# Substitutions in a minibinder against a DPANN nucleotidyltransferase domain

The target was a nucleotidyltransferase domain-containing protein from the DPANN group.

Target sequence: MVQKTAQIKNLELATKFKKKIGKSIDLDRFILFGSRAGSGFRQDSDFDLLIISKDFEKIPWYKRAGRFYLMWDEDYPLEILCYTPEEIERRKGKVGIISEAMQKGVEI

Starting minibinder: QVTLKDLEFYIKAFLNAKSKKERRKARSILRYILVEMLSLYREQPKEPDYEKIYKAFMSYFSGPDKKDRQILKRIFRKALRRVLRQQ

Backbone model:
């Protein structure tokens, strides 16, 4: 049974990171998804983050997240997905990790 | 831009990490670098032979330690899976 305190800490850590990232880019949306957005996570579970910003438009998708990995100071594994709002809109309704994040994630 | 020196540096950082925190951080960065490299291979005109790339990666960067080889195998396959899902 996962306690509410553990879920609140996940939200607090994600919020702290959002604030740190937001100093360097103009965030449109920031979503915590995967197991840490719910109640079925383990101590070694990834923080799964979806970062949406129009600032990514001219950056190839695989180059978008590098600096953010360096800004993560927490003792947890991290997985970051970076998309523009337009890329997210085009992927609504499609099966996949983006659809899962948008439907089951917690927006911060 | 990612170089072979960058990849070698983070593989060594992962394998030689002295704390769980350092190891988890190095793992996340290593996976990101592998995603970037594999994405560049995918941009080539011919579909890459991912099994051949995997074997070259393991040949260059894994040591004799069986546990380290298994961990590097998992990291590579997870990075490849991410690249293939980004279609």
């Amino acid at each position: 049974m996962v306690q509410k305190t553990a879920q609140i800490k996940n939200l607090e850590l994600a919020t702290k990171f959002k604030k740190k990232i937001g100093k360097s880019i103009d965030l449109d949306r920031f979503i915590l998804f995967g197991s840490r957005a719910g109640s079925g996570f383990r101590q070694d579970s990834d923080f799964d983050l979806l970062i949406i910003s129009k600032d990514f438009e001219k950056i190839p998708w695989y180059k978008r997240a590098g600096r953010f990995y360096l800004m993560w100071d927490e003792d947890y594994p991290l997985e970051i997905l970076c998309y523009t709002p337009e890329e997210i809109e085009r992927r609504k309704g499609k099966v996949g990790i983006i659809s899962e994040a948008m439907q089951k994630g917690v927006e911060i | 831009q990612v170089t072979l020196k960058d990849l070698e540096f983070y593989i060594k950082a992962f394998l030689n990490a002295k704390s769980k925190k350092e190891r988890r951080k190095a793992r996340s960065i290593l996976r990101y670098i592998l995603v970037e490299m594999l994405s560049l291979y995918r941009e080539q005109p011919k579909e890459p032979d991912y099994e051949k790339i995997y074997k070259a990666f393991m040949s260059y960067f894994s040591g004799p330690d069986k546990k380290d080889r298994q961990i590097l195998k998992r990291i590579f396959r997870k990075a490849l899976r991410r690249v293939l899902r980004q279609q």

All structures and outcomes described here came from computational predictions, not from laboratory measurements.

## Tyr10Phe

With Tyr10Phe in helix 1, the binder was predicted to bind more weakly than the starting design, which remained the running best. The substitution removed a hydroxyl from an aromatic ring, but neither design could be placed reliably on the target, so contacts offered no explanation.

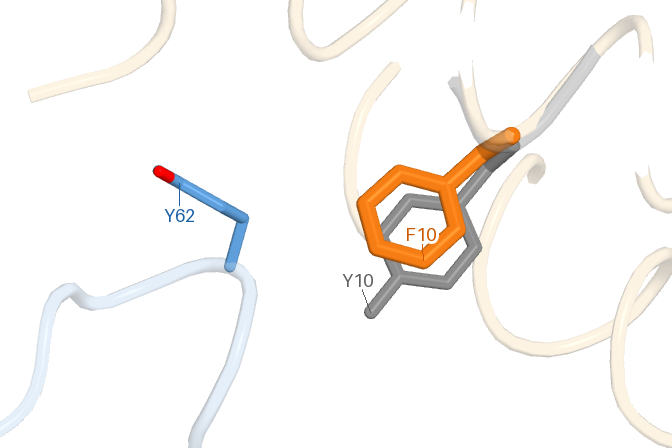
Tyr10Phe is shown with target Tyr62, the old binder overlaid on the new pose, with the old side chain gray, the new one orange and the target residue blue. In every panel, a dashed line is a polar contact in that particular model; some don't hold up in repeat predictions, and the text doesn't count them.

## Tyr10Asn, Lys21Tyr, Arg27Gly and Glu43Ile

Predicted affinity decreased when Tyr10Asn in helix 1 was combined with Lys21Tyr, Arg27Gly and Glu43Ile in helix 2. Helix 2 lost charged side chains and gained a glycine, which tends to destabilize helices. The binding pose remained uncertain, however, and no substitution could be singled out.

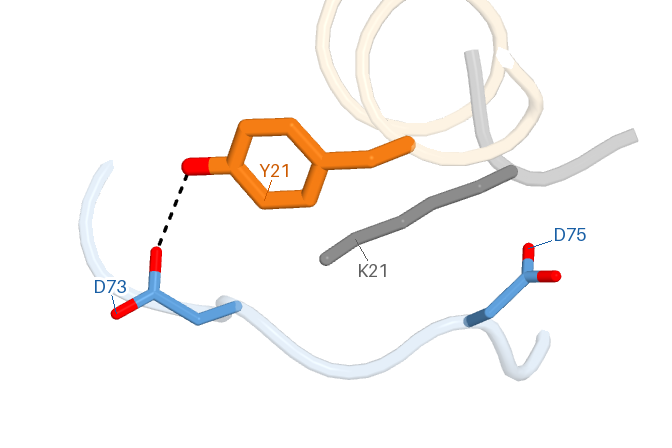
Lys21Tyr is shown with target Asp73 and Asp75.

## Lys25Ala

Lys25Ala in helix 2 had a negative predicted effect. Alanine generally suits a helix, but trimming this lysine to a methyl group gave no dependable pose to interpret.

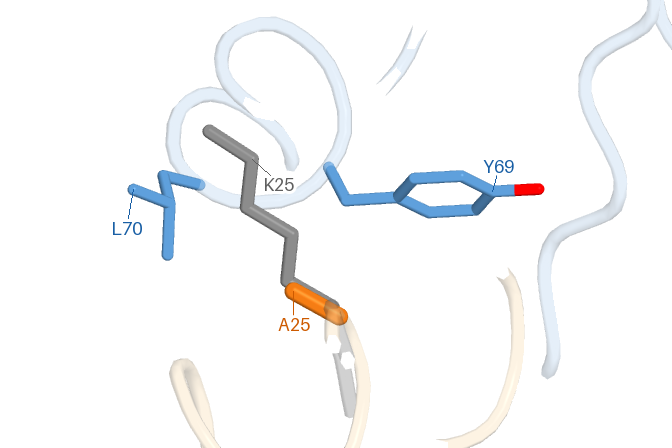
Lys25Ala is shown with target Tyr69 and Leu70, the old binder overlaid on the new pose.

## Glu43Arg

The Glu43Arg variant was predicted to bind more weakly. It reversed a charge near the end of helix 2, but its position on the target was too uncertain to reveal a cause.

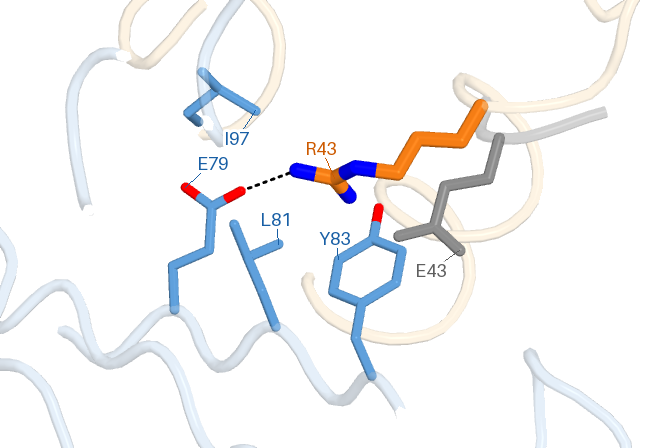
Glu43Arg is shown with target Glu79, Leu81, Tyr83 and Ile97, the old binder overlaid on the new pose.

## Glu36Ala

Glu36Ala decreased predicted affinity. Removing this carboxylate from helix 2 again left no trustworthy contacts to compare, and the starting design was still the running best.

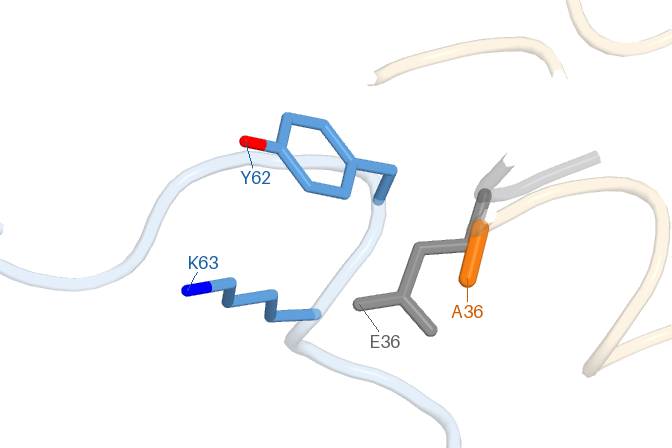
Glu36Ala is shown with target Tyr62 and Lys63.

## Arg24Tyr

Arg24Tyr in helix 2 greatly increased predicted affinity, and this variant became the running best. The binder now adopted a well-defined pose, with Tyr24 lying against target Asp44, Asp75, Tyr76 and Pro77, all in loops.

Arginine might seem the natural partner for a patch containing aspartates. Tyrosine, however, offers a broad, rigid face to proline and aromatic neighbors while tolerating polar surroundings, so shape may have mattered more than charge. The uncertain starting pose prevented a direct comparison of contacts.

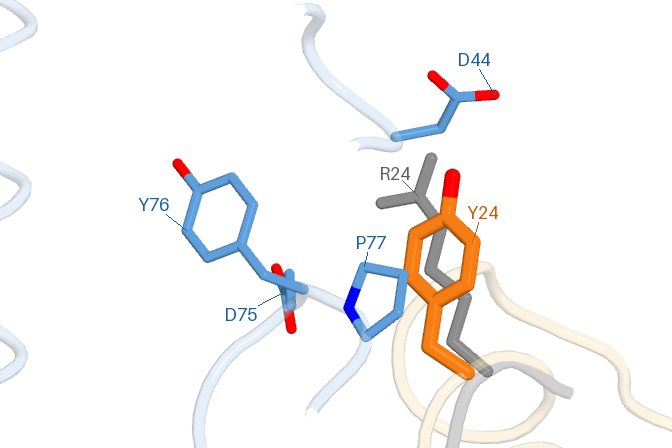
Arg24Tyr is shown with target Asp44, Asp75, Tyr76 and Pro77.

## Glu43Ile

Made on the new running best, Glu43Ile had a strongly negative predicted effect. Binder Glu43 had both hydrogen-bonded to target Tyr62 and rested against it, whereas isoleucine made no consistent contact. Its shorter, branched side chain cannot accept a hydrogen bond, which probably cost this end of helix 2 an anchor.

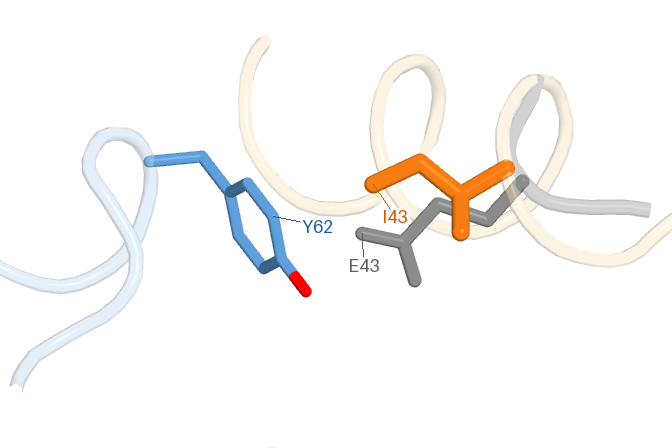
Glu43Ile is shown with target Tyr62.

## Ser28Ala

With Ser28Ala in helix 2, the binder was predicted to bind much more weakly. Alanine preserved the packing against target Tyr69 but lost the serine's hydrogen bond to the backbone of target Leu78. Nearby, binder Tyr24 lost its packing with target Asp44, as did binder Arg27 with target Pro77.

A hydrogen bond between a short side chain and a backbone allows little play. The serine hydroxyl may therefore have held this whole stretch of helix in position.

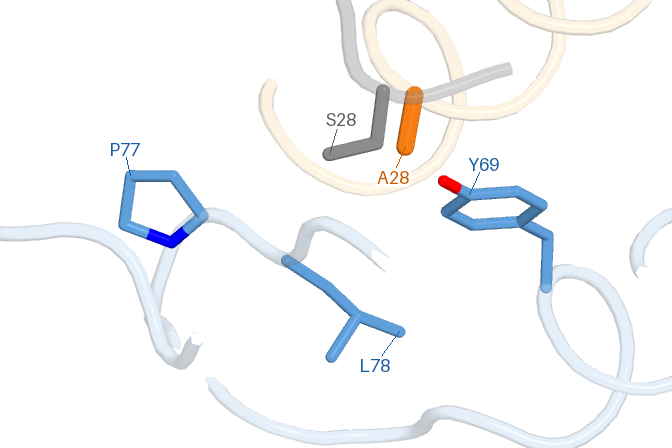
Ser28Ala is shown with target Tyr69, Pro77 and Leu78.

## Gln86Glu

The Gln86Glu variant was predicted to bind more tightly and became the running best. In the binder's C-terminal loop, glutamine had lain against target Trp61 and hydrogen-bonded to target Tyr83. Glutamate kept those interactions, added packing against Tyr83 and formed a salt bridge with target Arg91. Meanwhile, binder Arg82 traded its salt bridge with target Glu79 for a hydrogen bond to Tyr83.

The likely advantage was a complementary charge introduced with almost no change in shape.

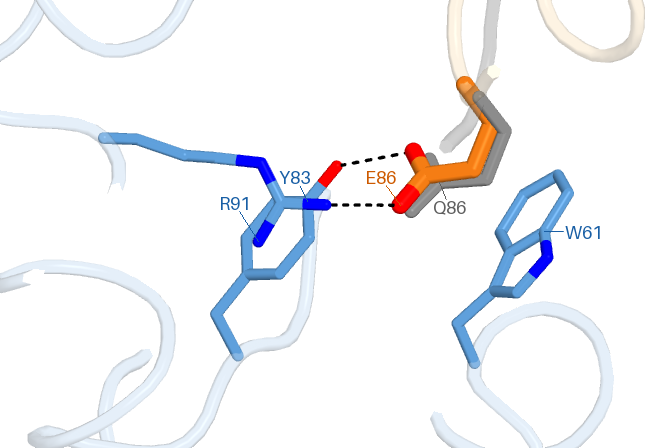
Gln86Glu is shown with target Trp61, Tyr83 and Arg91.

## Ser39Gly

Ser39Gly in helix 2 left predicted affinity essentially unchanged, and the running best stood. Serine had sat against target Tyr62, while glycine only grazed Trp61 and Tyr62. Binder Val83 gained packing against target Trp61, perhaps offsetting the lost side chain.

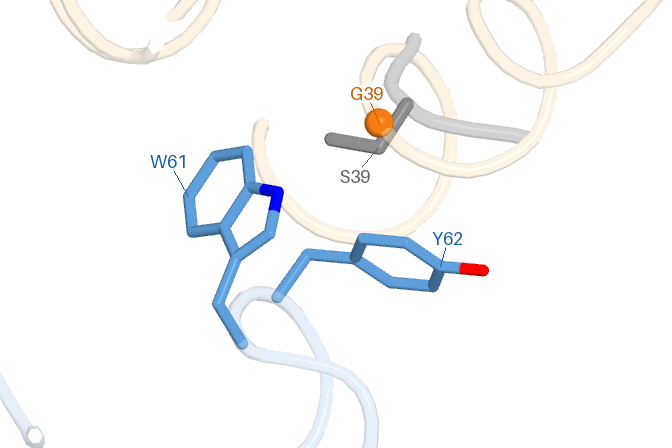
Ser39Gly is shown with target Trp61 and Tyr62.

## Ser39Gly, Leu40Arg, Ser59Lys and Lys78Arg

Together, Ser39Gly, Leu40Arg, Ser59Lys and Lys78Arg increased predicted affinity, and all four were carried into the running best. In helix 4, Lys78 had formed salt bridges with target Asp46 and Glu79, and arginine extended these to Asp48. Binder Arg40 lay against target Tyr62 as leucine had, Gly39 again made only glancing contact, and position 59 in helix 3 had no regular target partner before or after.

Elsewhere, binder Arg27 gained a hydrogen bond to the backbone of target Asp44, binder Glu43 switched its hydrogen bond from target Tyr62 to Trp61, and binder Val83 settled against Trp61. Hydrogen bonds from binder Arg31 to the target Leu78 backbone and from binder Arg82 to target Tyr83 disappeared.

Arginine's broad guanidinium group suits a cluster of carboxylates, making Lys78Arg a plausible contributor. Still, only Ser39Gly had been tested alone, so the gain belonged to the combination.

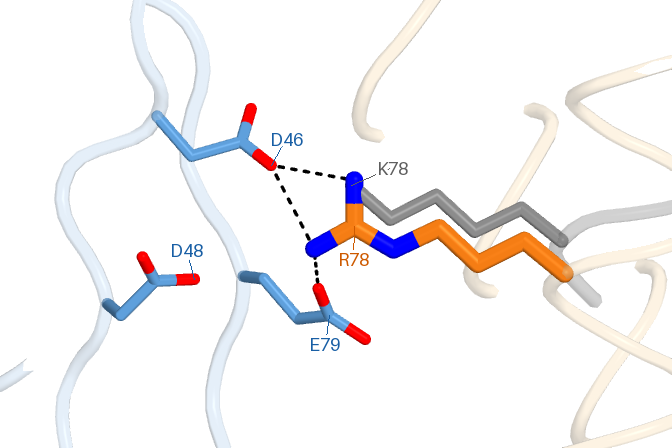
Lys78Arg is shown with target Asp46, Asp48 and Glu79.

## Gln1Asn

The predicted effect of Gln1Asn was neutral, and it was not kept. Asparagine hydrogen-bonded to target Lys63, where glutamine had made no lasting contact. At a chain end, such a bond may barely repay the cost of displacing water and restricting motion.

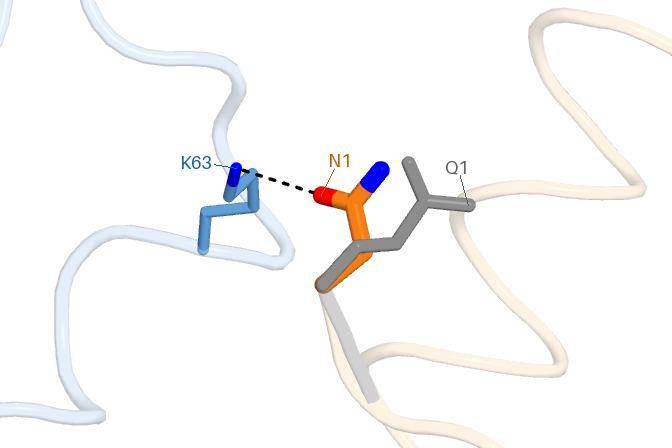
Gln1Asn is shown with target Lys63.

## Lys20Arg

With Lys20Arg in helix 2, the binder was predicted to bind about as tightly as before, so lysine stayed. A faint contact with target Gln43 became fuller packing, but arginine added no salt bridge and apparently offered little advantage.

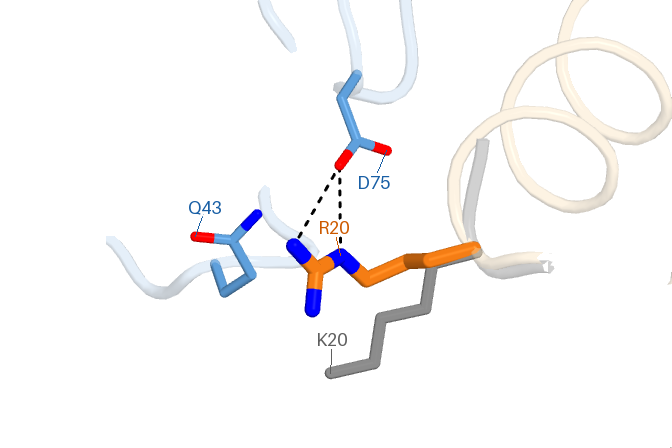
Lys20Arg is shown with target Gln43 and Asp75.

## Tyr10Trp

Predicted affinity held steady with Tyr10Trp, which was not adopted. Neither ring engaged the target consistently from helix 1, so the extra aromatic surface presumably had no partner to meet.

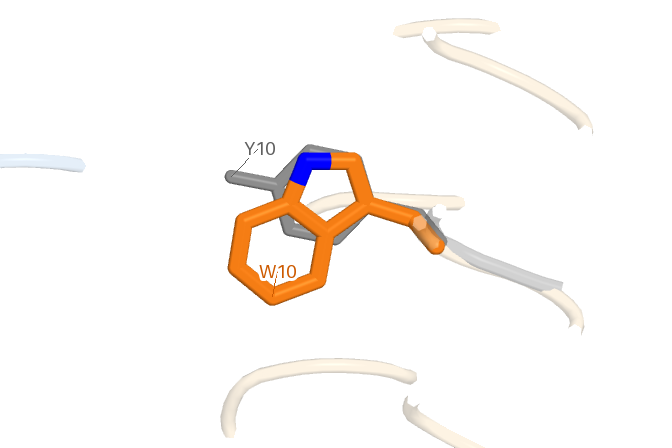
Tyr10Trp is shown with no target residue near enough to draw.

## Tyr24Arg, Tyr32Leu, Glu43Asp and Arg82Tyr

Combining Tyr24Arg, Tyr32Leu, Glu43Asp and Arg82Tyr sharply decreased predicted affinity, and the binder no longer had a reliable pose. In the running best, Tyr32 had hydrogen-bonded to the backbone of target Lys63 and covered Ala65, Gly66 and Tyr69. Leucine lacks both the ring and the hydroxyl.

The variant also removed binder Tyr24 from its loop patch, shortened the acidic side chain that had reached target Trp61, and replaced binder Arg82, which had lain against target Trp61 and Leu81. Undoing Arg24Tyr probably contributed, given its earlier effect, but the individual costs could not be separated.

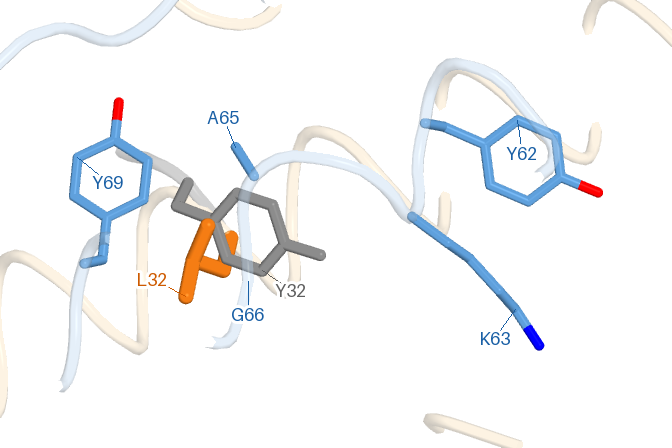
Tyr32Leu is shown with target Tyr62, Lys63, Ala65, Gly66 and Tyr69.

## Glu43Tyr

Glu43Tyr had a negative predicted effect. Tyrosine packed against target Trp61 and Tyr62 but did not reproduce the glutamate's hydrogen bond to Trp61, and binder Arg27 lost its bond to the target Asp44 backbone. As with isoleucine, the result suggested that a well-placed hydrogen-bond acceptor mattered here, even beside aromatic residues.

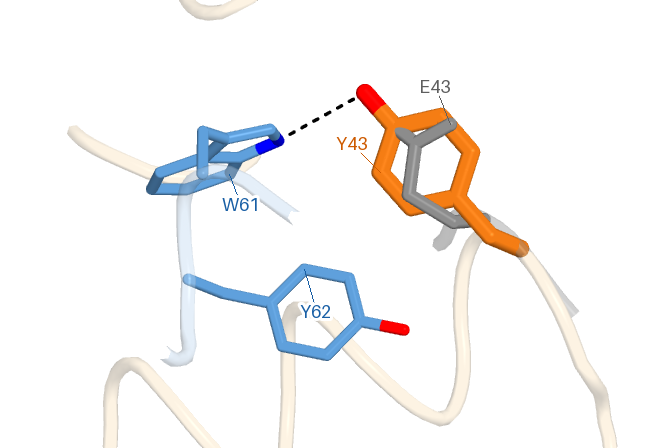
Glu43Tyr is shown with target Trp61 and Tyr62.

## Gln87Asn

Gln87Asn made no appreciable difference to predicted affinity and was not retained. The terminal glutamine had brushed target Arg91 and Lys94, while asparagine hydrogen-bonded to Arg91 through its own backbone. Mobility at the terminus may have limited that bond's value.

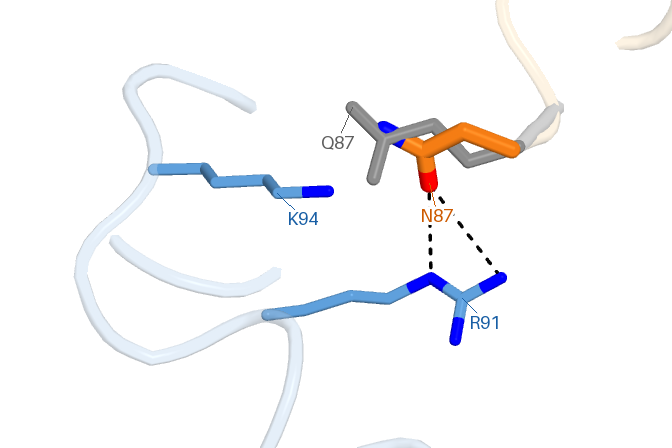
Gln87Asn is shown with target Arg91 and Lys94.

## Lys25Arg

Lys25Arg in helix 2 had a neutral predicted effect, leaving the running best unchanged. A marginal contact with target Trp72 gave way to an equally marginal one with Leu70, and binder Glu43 gained packing against target Trp61. Either positive side chain seemed acceptable at this edge of the interface.

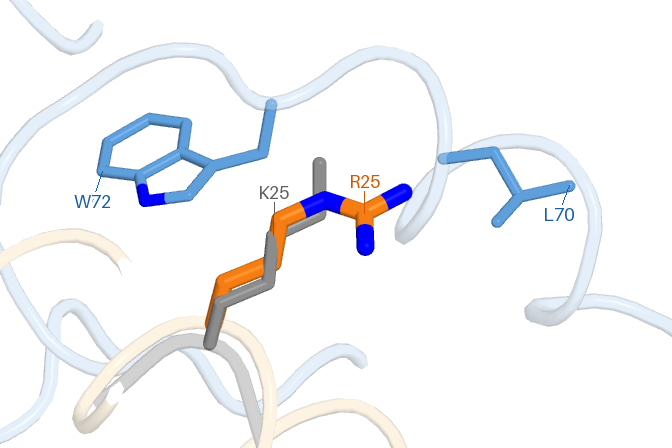
Lys25Arg is shown with target Leu70 and Trp72.

## The resulting design

The best design overall carried Arg24Tyr, Ser39Gly, Leu40Arg, Ser59Lys, Lys78Arg and Gln86Glu. It had a confidently modelled interface and was predicted to bind far more tightly than the starting design.

Final sequence: QVTLKDLEFYIKAFLNAKSKKERYKARSILRYILVEMLGRYREQPKEPDYEKIYKAFMKYFSGPDKKDRQILKRIFRRALRRVLREQ

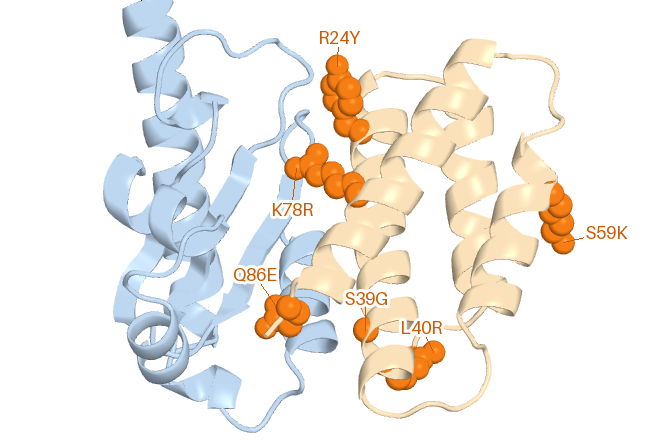
The final complex is shown with the target pale blue, the binder pale orange and the side chains that differ from the start as orange spheres.

## What this target wants from a binder

The predictions favored an interface built from helix 2, helix 4 and the C-terminal loop. Single substitutions gave the clearest support to tyrosine at binder position 24 against the target loops around Pro77, serine at 28 bonding to the Leu78 backbone, glutamate at 43 beside Trp61 and Tyr62, and glutamate at 86 opposite Arg91.

The favored model also met the target's acidic Asp46, Asp48 and Glu79 with binder arginines at 27, 31 and 78, and target Asp73 with binder Lys21. Binder Tyr32 covered the target helix around Gly66, binder Glu36 and Arg40 rested on target Lys63 and Tyr62 respectively, and binder Arg82 and Val83 packed against target Trp61. These roles were less directly tested.

The predictions argued against removing the Ser28 hydroxyl, restoring arginine at 24, or trading Glu43 for a hydrophobic or aromatic side chain. Extra hydrogen bonds at the termini and larger side chains at the margins brought no clear predicted gain.